# Shaping a minibinder against a PAS domain-containing protein

Target, from a PAS domain-containing protein of Rhodospirillales: MVMAALEGIPDEVCTEVSFFCDYWQRLKGEAFLPSCATLDPLDFFVYLSRVFIAEGRTVDDLRIRLAGTTYRELYGFEITAKRIAELIPFEKRQDLLSSYARCLEEKKPVYEVSTMTWRERGSEVTYERILLPFGSAEQGVERILGFAQFYDSDGRKLFS

Starting minibinder, 63 residues: KLSLEEAKEIFKELYSSFSYPDDDDFWEFLIRFAEFLKKNTSKDEEEFGPELTKELKEILKNQ

Folding the sequences together gives this model.
């Protein structure tokens, strides 16, 4: 495993987050941002259940374009087309919307460790999440590719 | 339980049976197929995934 030295990303992240960081850097190359045209879901087929795509120009406009099946399981409903702001519980909004805002504004990957409620089970899960911006210098961020690894209360990986 | 070869044949049949007018339709197809495989194989992501990913790309390249 090769960890790319990305600003703001810890040296030790899970294998899957490391994969997405390396993927993003490879697609970006020397460009300002990797273009949306380079996204190929087959490149991360085995992780697809834990992937989502968000689109929007501002944090308030961000919506889930596509989401893997893990998110339906956790939220208890299909999250496609929902605004991201609607999906974040009130008490976590300052930190979590800040992460999306930084991704849009700084045009760089954003790593976050947090918790959420598995709705139908009433239990808390921990996640580590990477947000990866795609777009161009002319248009800014057009899509955010998100991936999250989930853990139960004992630290065991979920949904993998 | 499905073997890799059976999974490939199912992929080919399903992919050829539908149309994909935009990228979202193809993403939804892949999401559903990945979930189908997870439910119908005893192998985990590490054992099954990388080989299948390579083979699926080859199938699509030849379409």
């Amino acid at each position: 495993m090769v960890m790319a030295a990305l600003e703001g990303i810890p040296d030790e992240v899970c294998t899957e987050v490391s994969f997405f960081c390396d993927y993003w850097q490879r697609l970006k190359g020397e460009a300002f941002l990797p273009s949306c045209a380079t996204l190929d879901p087959l490149d991360f087929f085995v992780y697809l259940s834990r992937v989502f795509i968000a689109e929007g120009r501002t944090v308030d406009d961000l919506r889930i374009r596509l989401a893997g099946t893990t998110y339906r399981e956790l939220y208890g409903f299909e999250i496609t087309a929902k605004r991201i702001a609607e999906l974040i519980p009130f008490e976590k909004r300052q930190d979590l919307l800040s992460s999306y805002a930084r991704c849009l504004e700084e045009k760089k990957p954003v790593y976050e460790v947090s918790t959420m409620t598995w709705r139908e089970r009433g239990s808390e899960v921990t996640y580590e999440r990477i947000l990866l911006p795609f777009g161009s210098a002319e248009q800014g961020v057009e899509r955010i590719l998100g991936f999250a690894q989930f853990y139960d209360s004992d630290g065991r990986k979920l949904f993998s | 339980k499905l073997s890799l070869e059976e999974a490939k044949e199912i992929f080919k049949e399903l992919y050829s049976s539908f149309s994909y007018p935009d990228d979202d339709d193809f993403w939804e197809f892949l999401i559903r197929f990945a979930e189908f495989l997870k439910k119908n194989t005893s192998k985990d992501e590490e054992e099954f995934g990388p080989e299948l990913t390579k083979e699926l790309k080859e199938i699509l390249k030849n379409q």

The target's site is a largely hydrophobic patch: helical residues Pro41, Leu42, Phe44, Phe45, Val46 and Leu48, with strand residues Ile53 and Leu66. Its charged residues include Asp43, Arg65 and Arg143. The binder meets this surface with helices 2 and 3.

All structures and binding outcomes here are computed, not measured. Each variant makes substitutions in the binder and is compared with the working design, the best so far.

## Helix 3 and the aromatic contact on helix 2

If E46D is made, does binding suffer?

Result: No, predicted binding improves, and E46D enters the working design. Neither glutamate nor the shorter aspartate at this helix 3 position holds a steady contact with the target, so the contacts do not explain the gain.

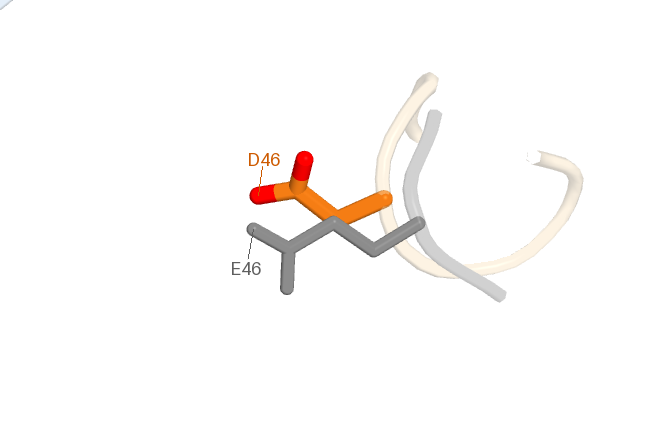
E46D, with the old side chain gray and the new one orange; target residues, blue in close-ups, are too distant to appear here. Throughout, dashed lines are the polar contacts of just the one model drawn; the text counts only contacts that most of the models share.

Do W27F and T53I together make a stronger or weaker binder?

Result: Much weaker in the prediction, with no reliable placement on the target, so both are dropped. Binder Trp27 on helix 2 nestles among target Leu39, Pro41, Phe44, Leu48, Ile53 and Leu66, while Thr53 on helix 3 hydrogen-bonds to the backbone of target Leu42. Phenylalanine is smaller and isoleucine lacks the hydroxyl, but their effects cannot be separated.

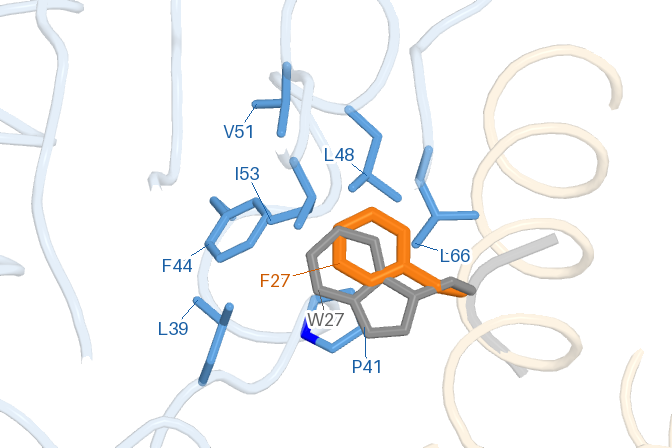
W27F among target residues including Pro41, Phe44, Ile53 and Leu66.

What is the impact of L56A on binding strength?

Result: Predicted strength falls sharply, and Leu56 stays. This helix 3 leucine rests against target Leu42 and Phe45. Alanine is probably too short to cover them, and no dependable complex emerges.

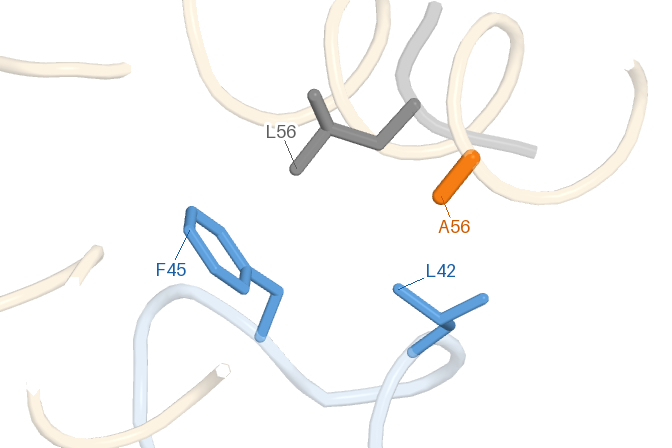
L56A beside target Leu42 and Phe45.

## The salt bridges and nearby leucines

What happens when the binder carries D24E and L52A?

Result: Predicted binding deteriorates greatly, docking becomes uncertain, and neither is kept. Asp24 on binder helix 2 forms a salt bridge with target Arg65 and touches Leu66; Leu52 on helix 3 meets target Phe45. Glutamate's extra length could misplace the charge, or alanine could leave a gap.

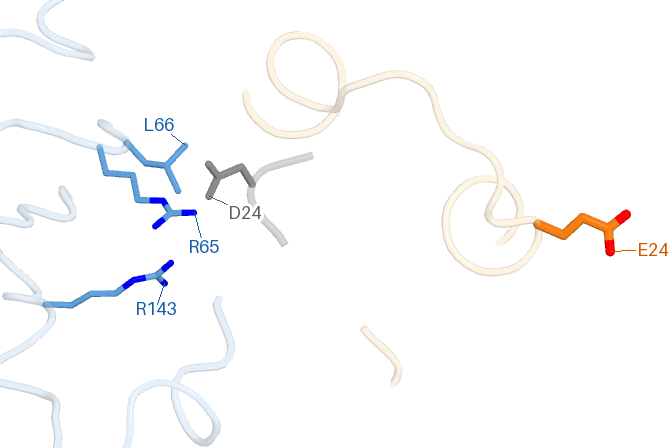
D24E, overlaid on the working design's pose, near target Arg65, Leu66 and Arg143.

Does binding suffer with K57N?

Result: Yes, it is predicted to suffer badly, with no settled binding mode, so Lys57 remains. This helix 3 lysine lies along target Leu42 and pairs with target Asp43. Short, neutral asparagine probably replaces neither the packing nor the salt bridge.

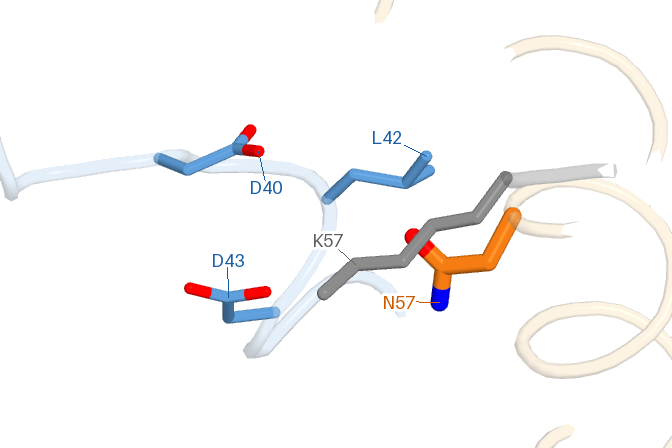
K57N with target Asp40, Leu42 and Asp43.

Is a binder with F48L and L60W stronger or weaker?

Result: Far weaker as modelled, without a convincing complex, and both are discarded. On binder helix 3, Phe48 only grazes target Val46, while Leu60 sits against target Leu42. Tryptophan may crowd that contact, though losing the Phe48 ring could also matter.

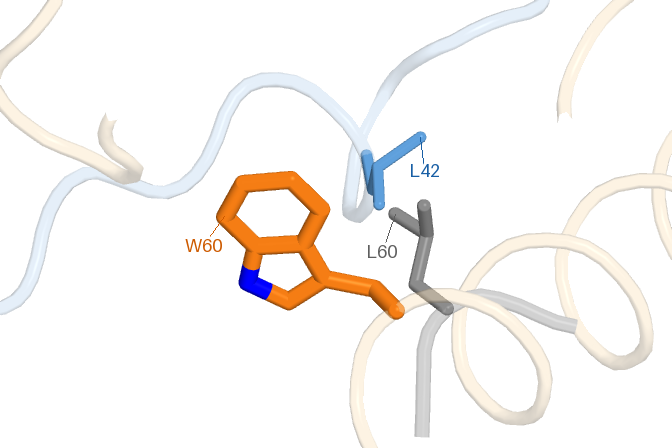
L60W next to target Leu42.

## The hydrophobic centre

How does L30Y affect binding strength?

Result: Computed strength drops steeply, and Leu30 is retained. From binder helix 2 it fits against target Pro41, Leu42 and Phe45. The variant cannot be placed reliably, suggesting that tyrosine is too bulky or too polar here.

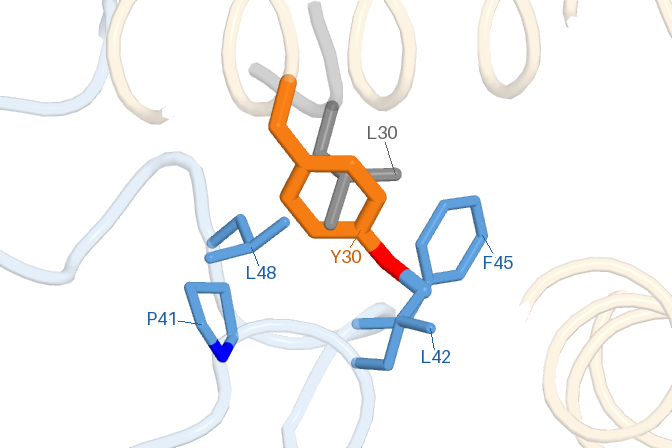
L30Y facing target Pro41, Leu42, Phe45 and Leu48.

What becomes of binding with L56D?

Result: It is expected to deteriorate severely, and the substitution is rejected. Leucine's contacts with target Leu42 and Phe45 give way to an uncertain arrangement. Burying a carboxylate against these nonpolar side chains is probably costly.

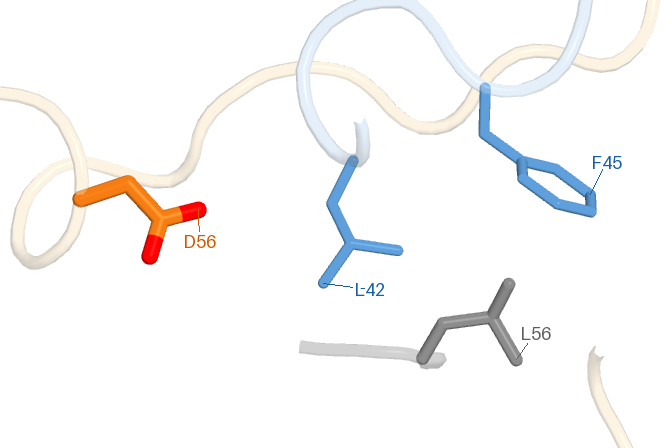
L56D, superimposed on the working design's pose, beside target Leu42 and Phe45.

If D24A and L56P are made, does binding suffer?

Result: Yes, heavily in the prediction, which finds no clear docking; neither is carried forward. Alanine cannot form the salt bridge to target Arg65. Proline removes the leucine that covers target Leu42 and Phae45 and may also distort helix 3.

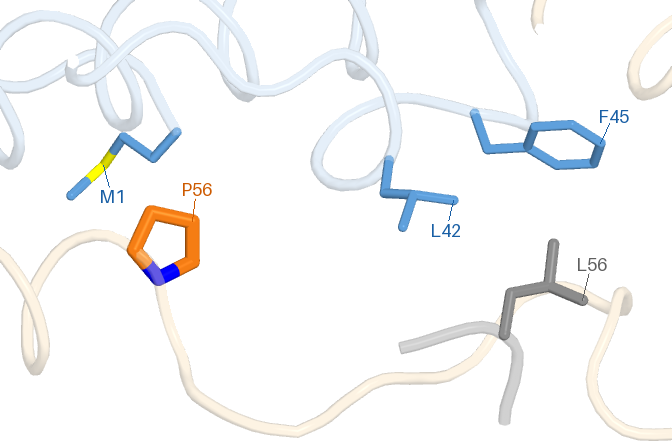
L56P, laid over the working design's pose, with target Met1, Leu42 and Phe45.

Do W27F and L30Q give a stronger or weaker binder?

Result: A much weaker one is predicted, with no trustworthy pose, so the working design stands. Both original side chains touch target Pro41 and its hydrophobic neighbours. Polar glutamine plausibly suits this surface poorly, but the pair does not isolate its effect.

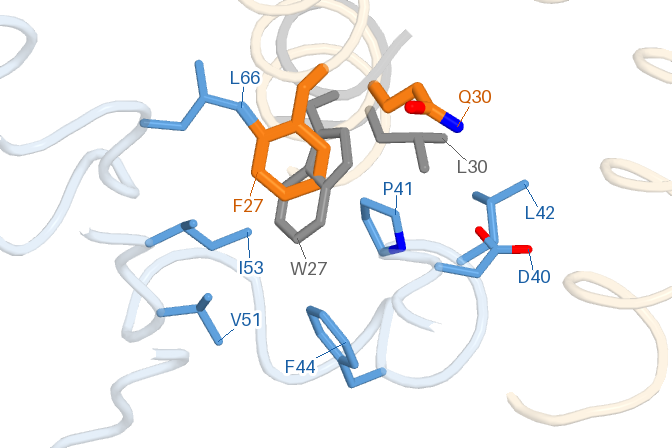
W27F and L30Q near target residues including Pro41, Leu42, Phe44 and Leu66.

What does L30D do to binding strength?

Result: Modelled strength decreases greatly, docking is unresolved, and Leu30 stays. Aspartate brings charge where leucine meets target Pro41, Leu42 and Phe45. Together with tyrosine and glutamine, it suggests a need for a medium-sized nonpolar side chain.

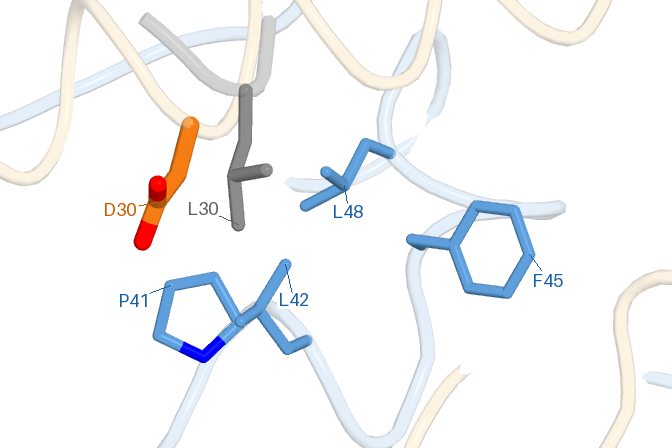
L30D opposite target Pro41, Leu42, Phe45 and Leu48.

What happens to binding with W27Y?

Result: Predicted binding worsens sharply, with no well-defined complex, and tyrosine is not adopted. Binder Trp27 occupies the pocket that includes target Phe44, Leu48 and Ile53. Tyrosine remains aromatic, but its hydroxyl may be hard to bury there.

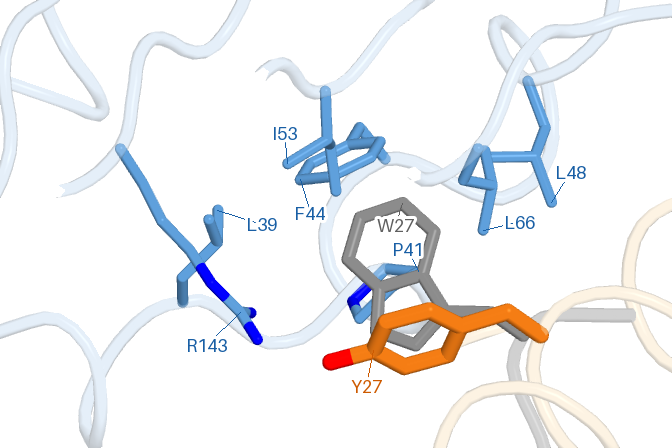
W27Y amid target residues including Phe44, Leu48, Ile53 and Leu66.

## Along helix 2 and the rim of the site

Does binding suffer with F26P, E28L, I31L and E35L together?

Result: Yes, the predicted loss is large, placement is unreliable, and all are dropped. On binder helix 2, Phe26 contacts target Pro41 and Leu42, Glu28 meets target Leu66, Ile31 covers target Gly68, and Glu35 brushes target Thr69. A helix-breaking proline is a plausible cause, though it is not tested alone.

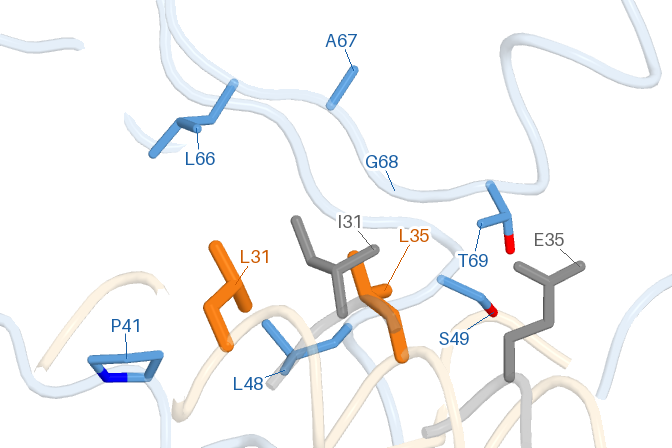
I31L and E35L, overlaid on the working design's pose, with target residues including Leu48, Gly68 and Thr69.

Is the binder stronger or weaker with A34Q and P50R?

Result: Stronger by prediction, and both join the working design. On helix 2, Gln34 keeps alanine's contact with target Phe45 and adds hydrogen bonds to the backbone of target Phe45 and Val46. On helix 3, Arg50 just reaches target Val46, where proline has no steady contact. Either could help. The gain comes despite binder Leu52 leaving target Phe45, and binder Lys38 and Thr53 losing hydrogen bonds to the backbone of target Phe159 and Leu42, respectively.

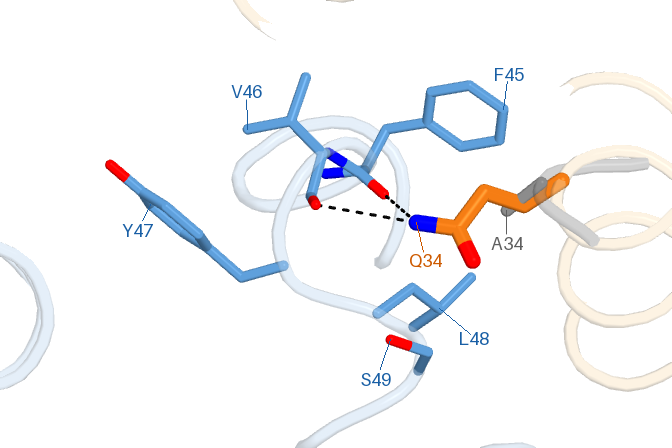
A34Q alongside target Phe45 through Ser49.

What is the combined impact of D24S, Q34H, E35K and L60A?

Result: Predicted binding strength decreases greatly, and none is kept. Binder Ser24 and Lys35 give up salt bridges to target Arg65 and Arg72, respectively. Binder His34 lies against target Phe45 and Val46 without glutamine's hydrogen bonds, and binder Lys38 loses its bond to target Ser49. Position 60 skims target Leu42 either way. The lost polar contacts together are a likely explanation.

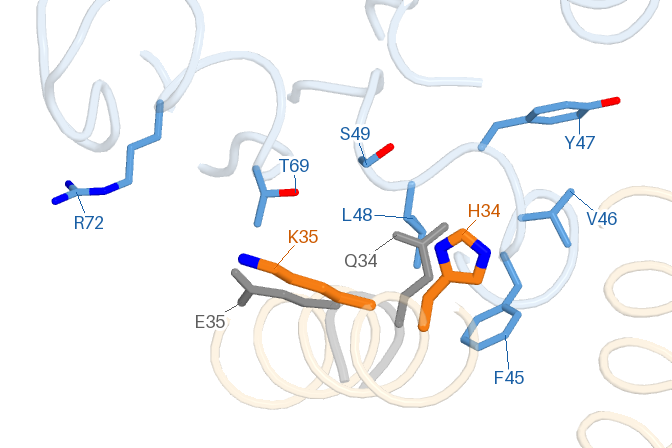
Q34H and E35K with target residues including Phe45, Val46, Thr69 and Arg72.

What happens when the binder carries E28L alone?

Result: Predicted binding stays about level, so Glu28 remains. Leucine turns a glancing contact with target Leu66 into fuller packing, and binder Phe26 gains contact with target Leu42. Extra hydrophobic contact here apparently adds little.

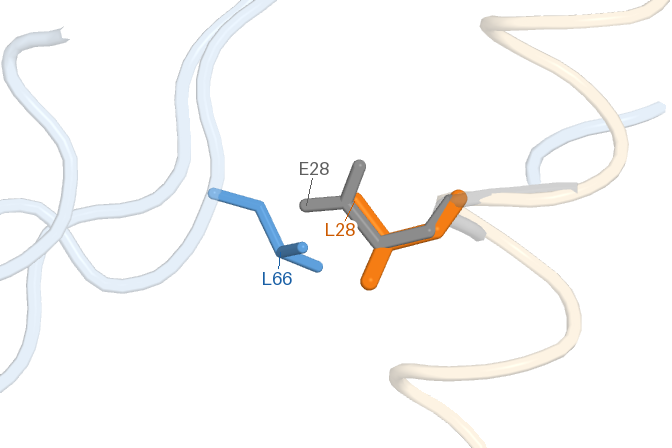
E28L beside target Leu66.

## Around target Phe45 and the neighbouring pocket

If L56M is made, does binding suffer?

Result: No, modelled binding improves, and Met56 is carried forward. Like leucine, it covers target Leu42 and Phe45. Binder Phe26 also picks up target Leu42, and binder Gln34 hydrogen-bonds to the backbone of target Ser49. Flexible methionine may fit better while preserving the nonpolar reach that alanine, aspartate and proline lack.

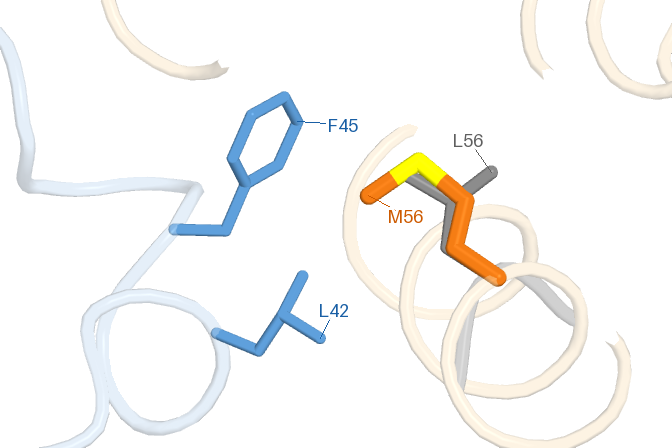
L56M against target Leu42 and Phe45.

Do S19E, W27F, G49L and T53A make a stronger or weaker binder?

Result: Stronger, as computed, and all are adopted. Binder Phe27 keeps tryptophan's contacts with target Pro41, Phe44, Leu48, Ile53 and Leu66. On helix 3, Leu49 presses against target Phe45 and Val46, where glycine only grazes Val46. Binder Ala53 settles on target Phe45, replacing threonine's light touch on Leu42 and Phe45. Loop position 19 has no steady target contact before or after.

Elsewhere, binder Asp24 gains a salt bridge to target Arg143, and binder Ile31 and Asp46 meet target Gly68 and Val46, respectively. Binder Phe26, Phe33 and Gln34 lose their respective links to target Pro41, Phe45 and Ser49. No single substitution earns the credit, but Phe27 is tolerated in this company, so the earlier W27F losses may reflect its partners or the surrounding sequence.

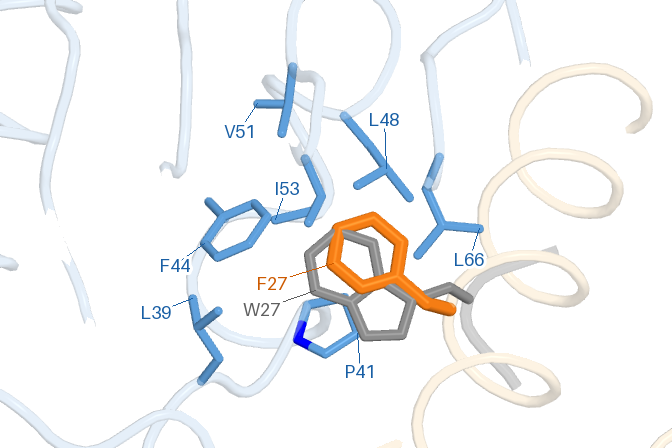
W27F surrounded by target residues including Pro41, Phe44, Leu48, Ile53 and Leu66.

## The whole interface

This last variant is the best overall and is predicted to bind far better than the start. It carries S19E, W27F, A34Q, E46D, G49L, P50R, T53A and L56M.

Final sequence: KLSLEEAKEIFKELYSSFEYPDDDDFFEFLIRFQEFLKKNTSKDEDEFLRELAKEMKEILKNQ

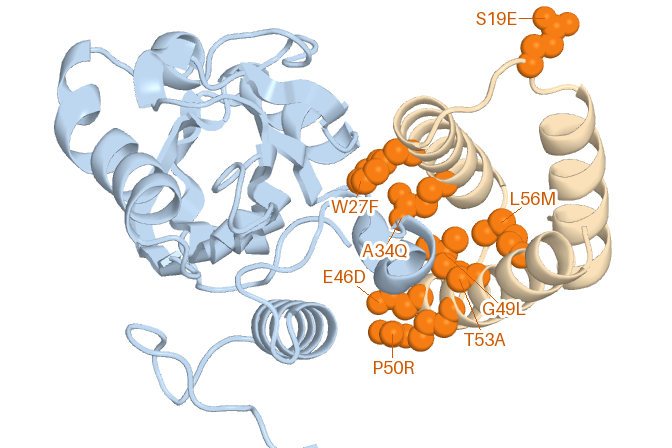
The final complex, with the target pale blue, the binder pale orange and side chains that differ from the start as orange spheres.

The predictions favor nonpolar cover over target Pro41, Leu42 and Phe45, with leucine at binder position 30 and methionine, ahead of leucine, at 56. Position 27 suits tryptophan or, in the final setting, phenylalanine. Binder Leu49 and Ala53 extend the cover, though they are supported only as part of a group.

Around this centre, the predictions favor binder Lys57 paired with target Asp43. Combined variants also point to binder Asp24 facing target Arg65 and Arg143, and binder Gln34 bonding to the backbone of target Phe45.

They disfavor charge or a large polar ring at position 30, short or charged side chains at 56, tyrosine at 27, loss of the salt bridges and, less certainly, new prolines within the contacting helices.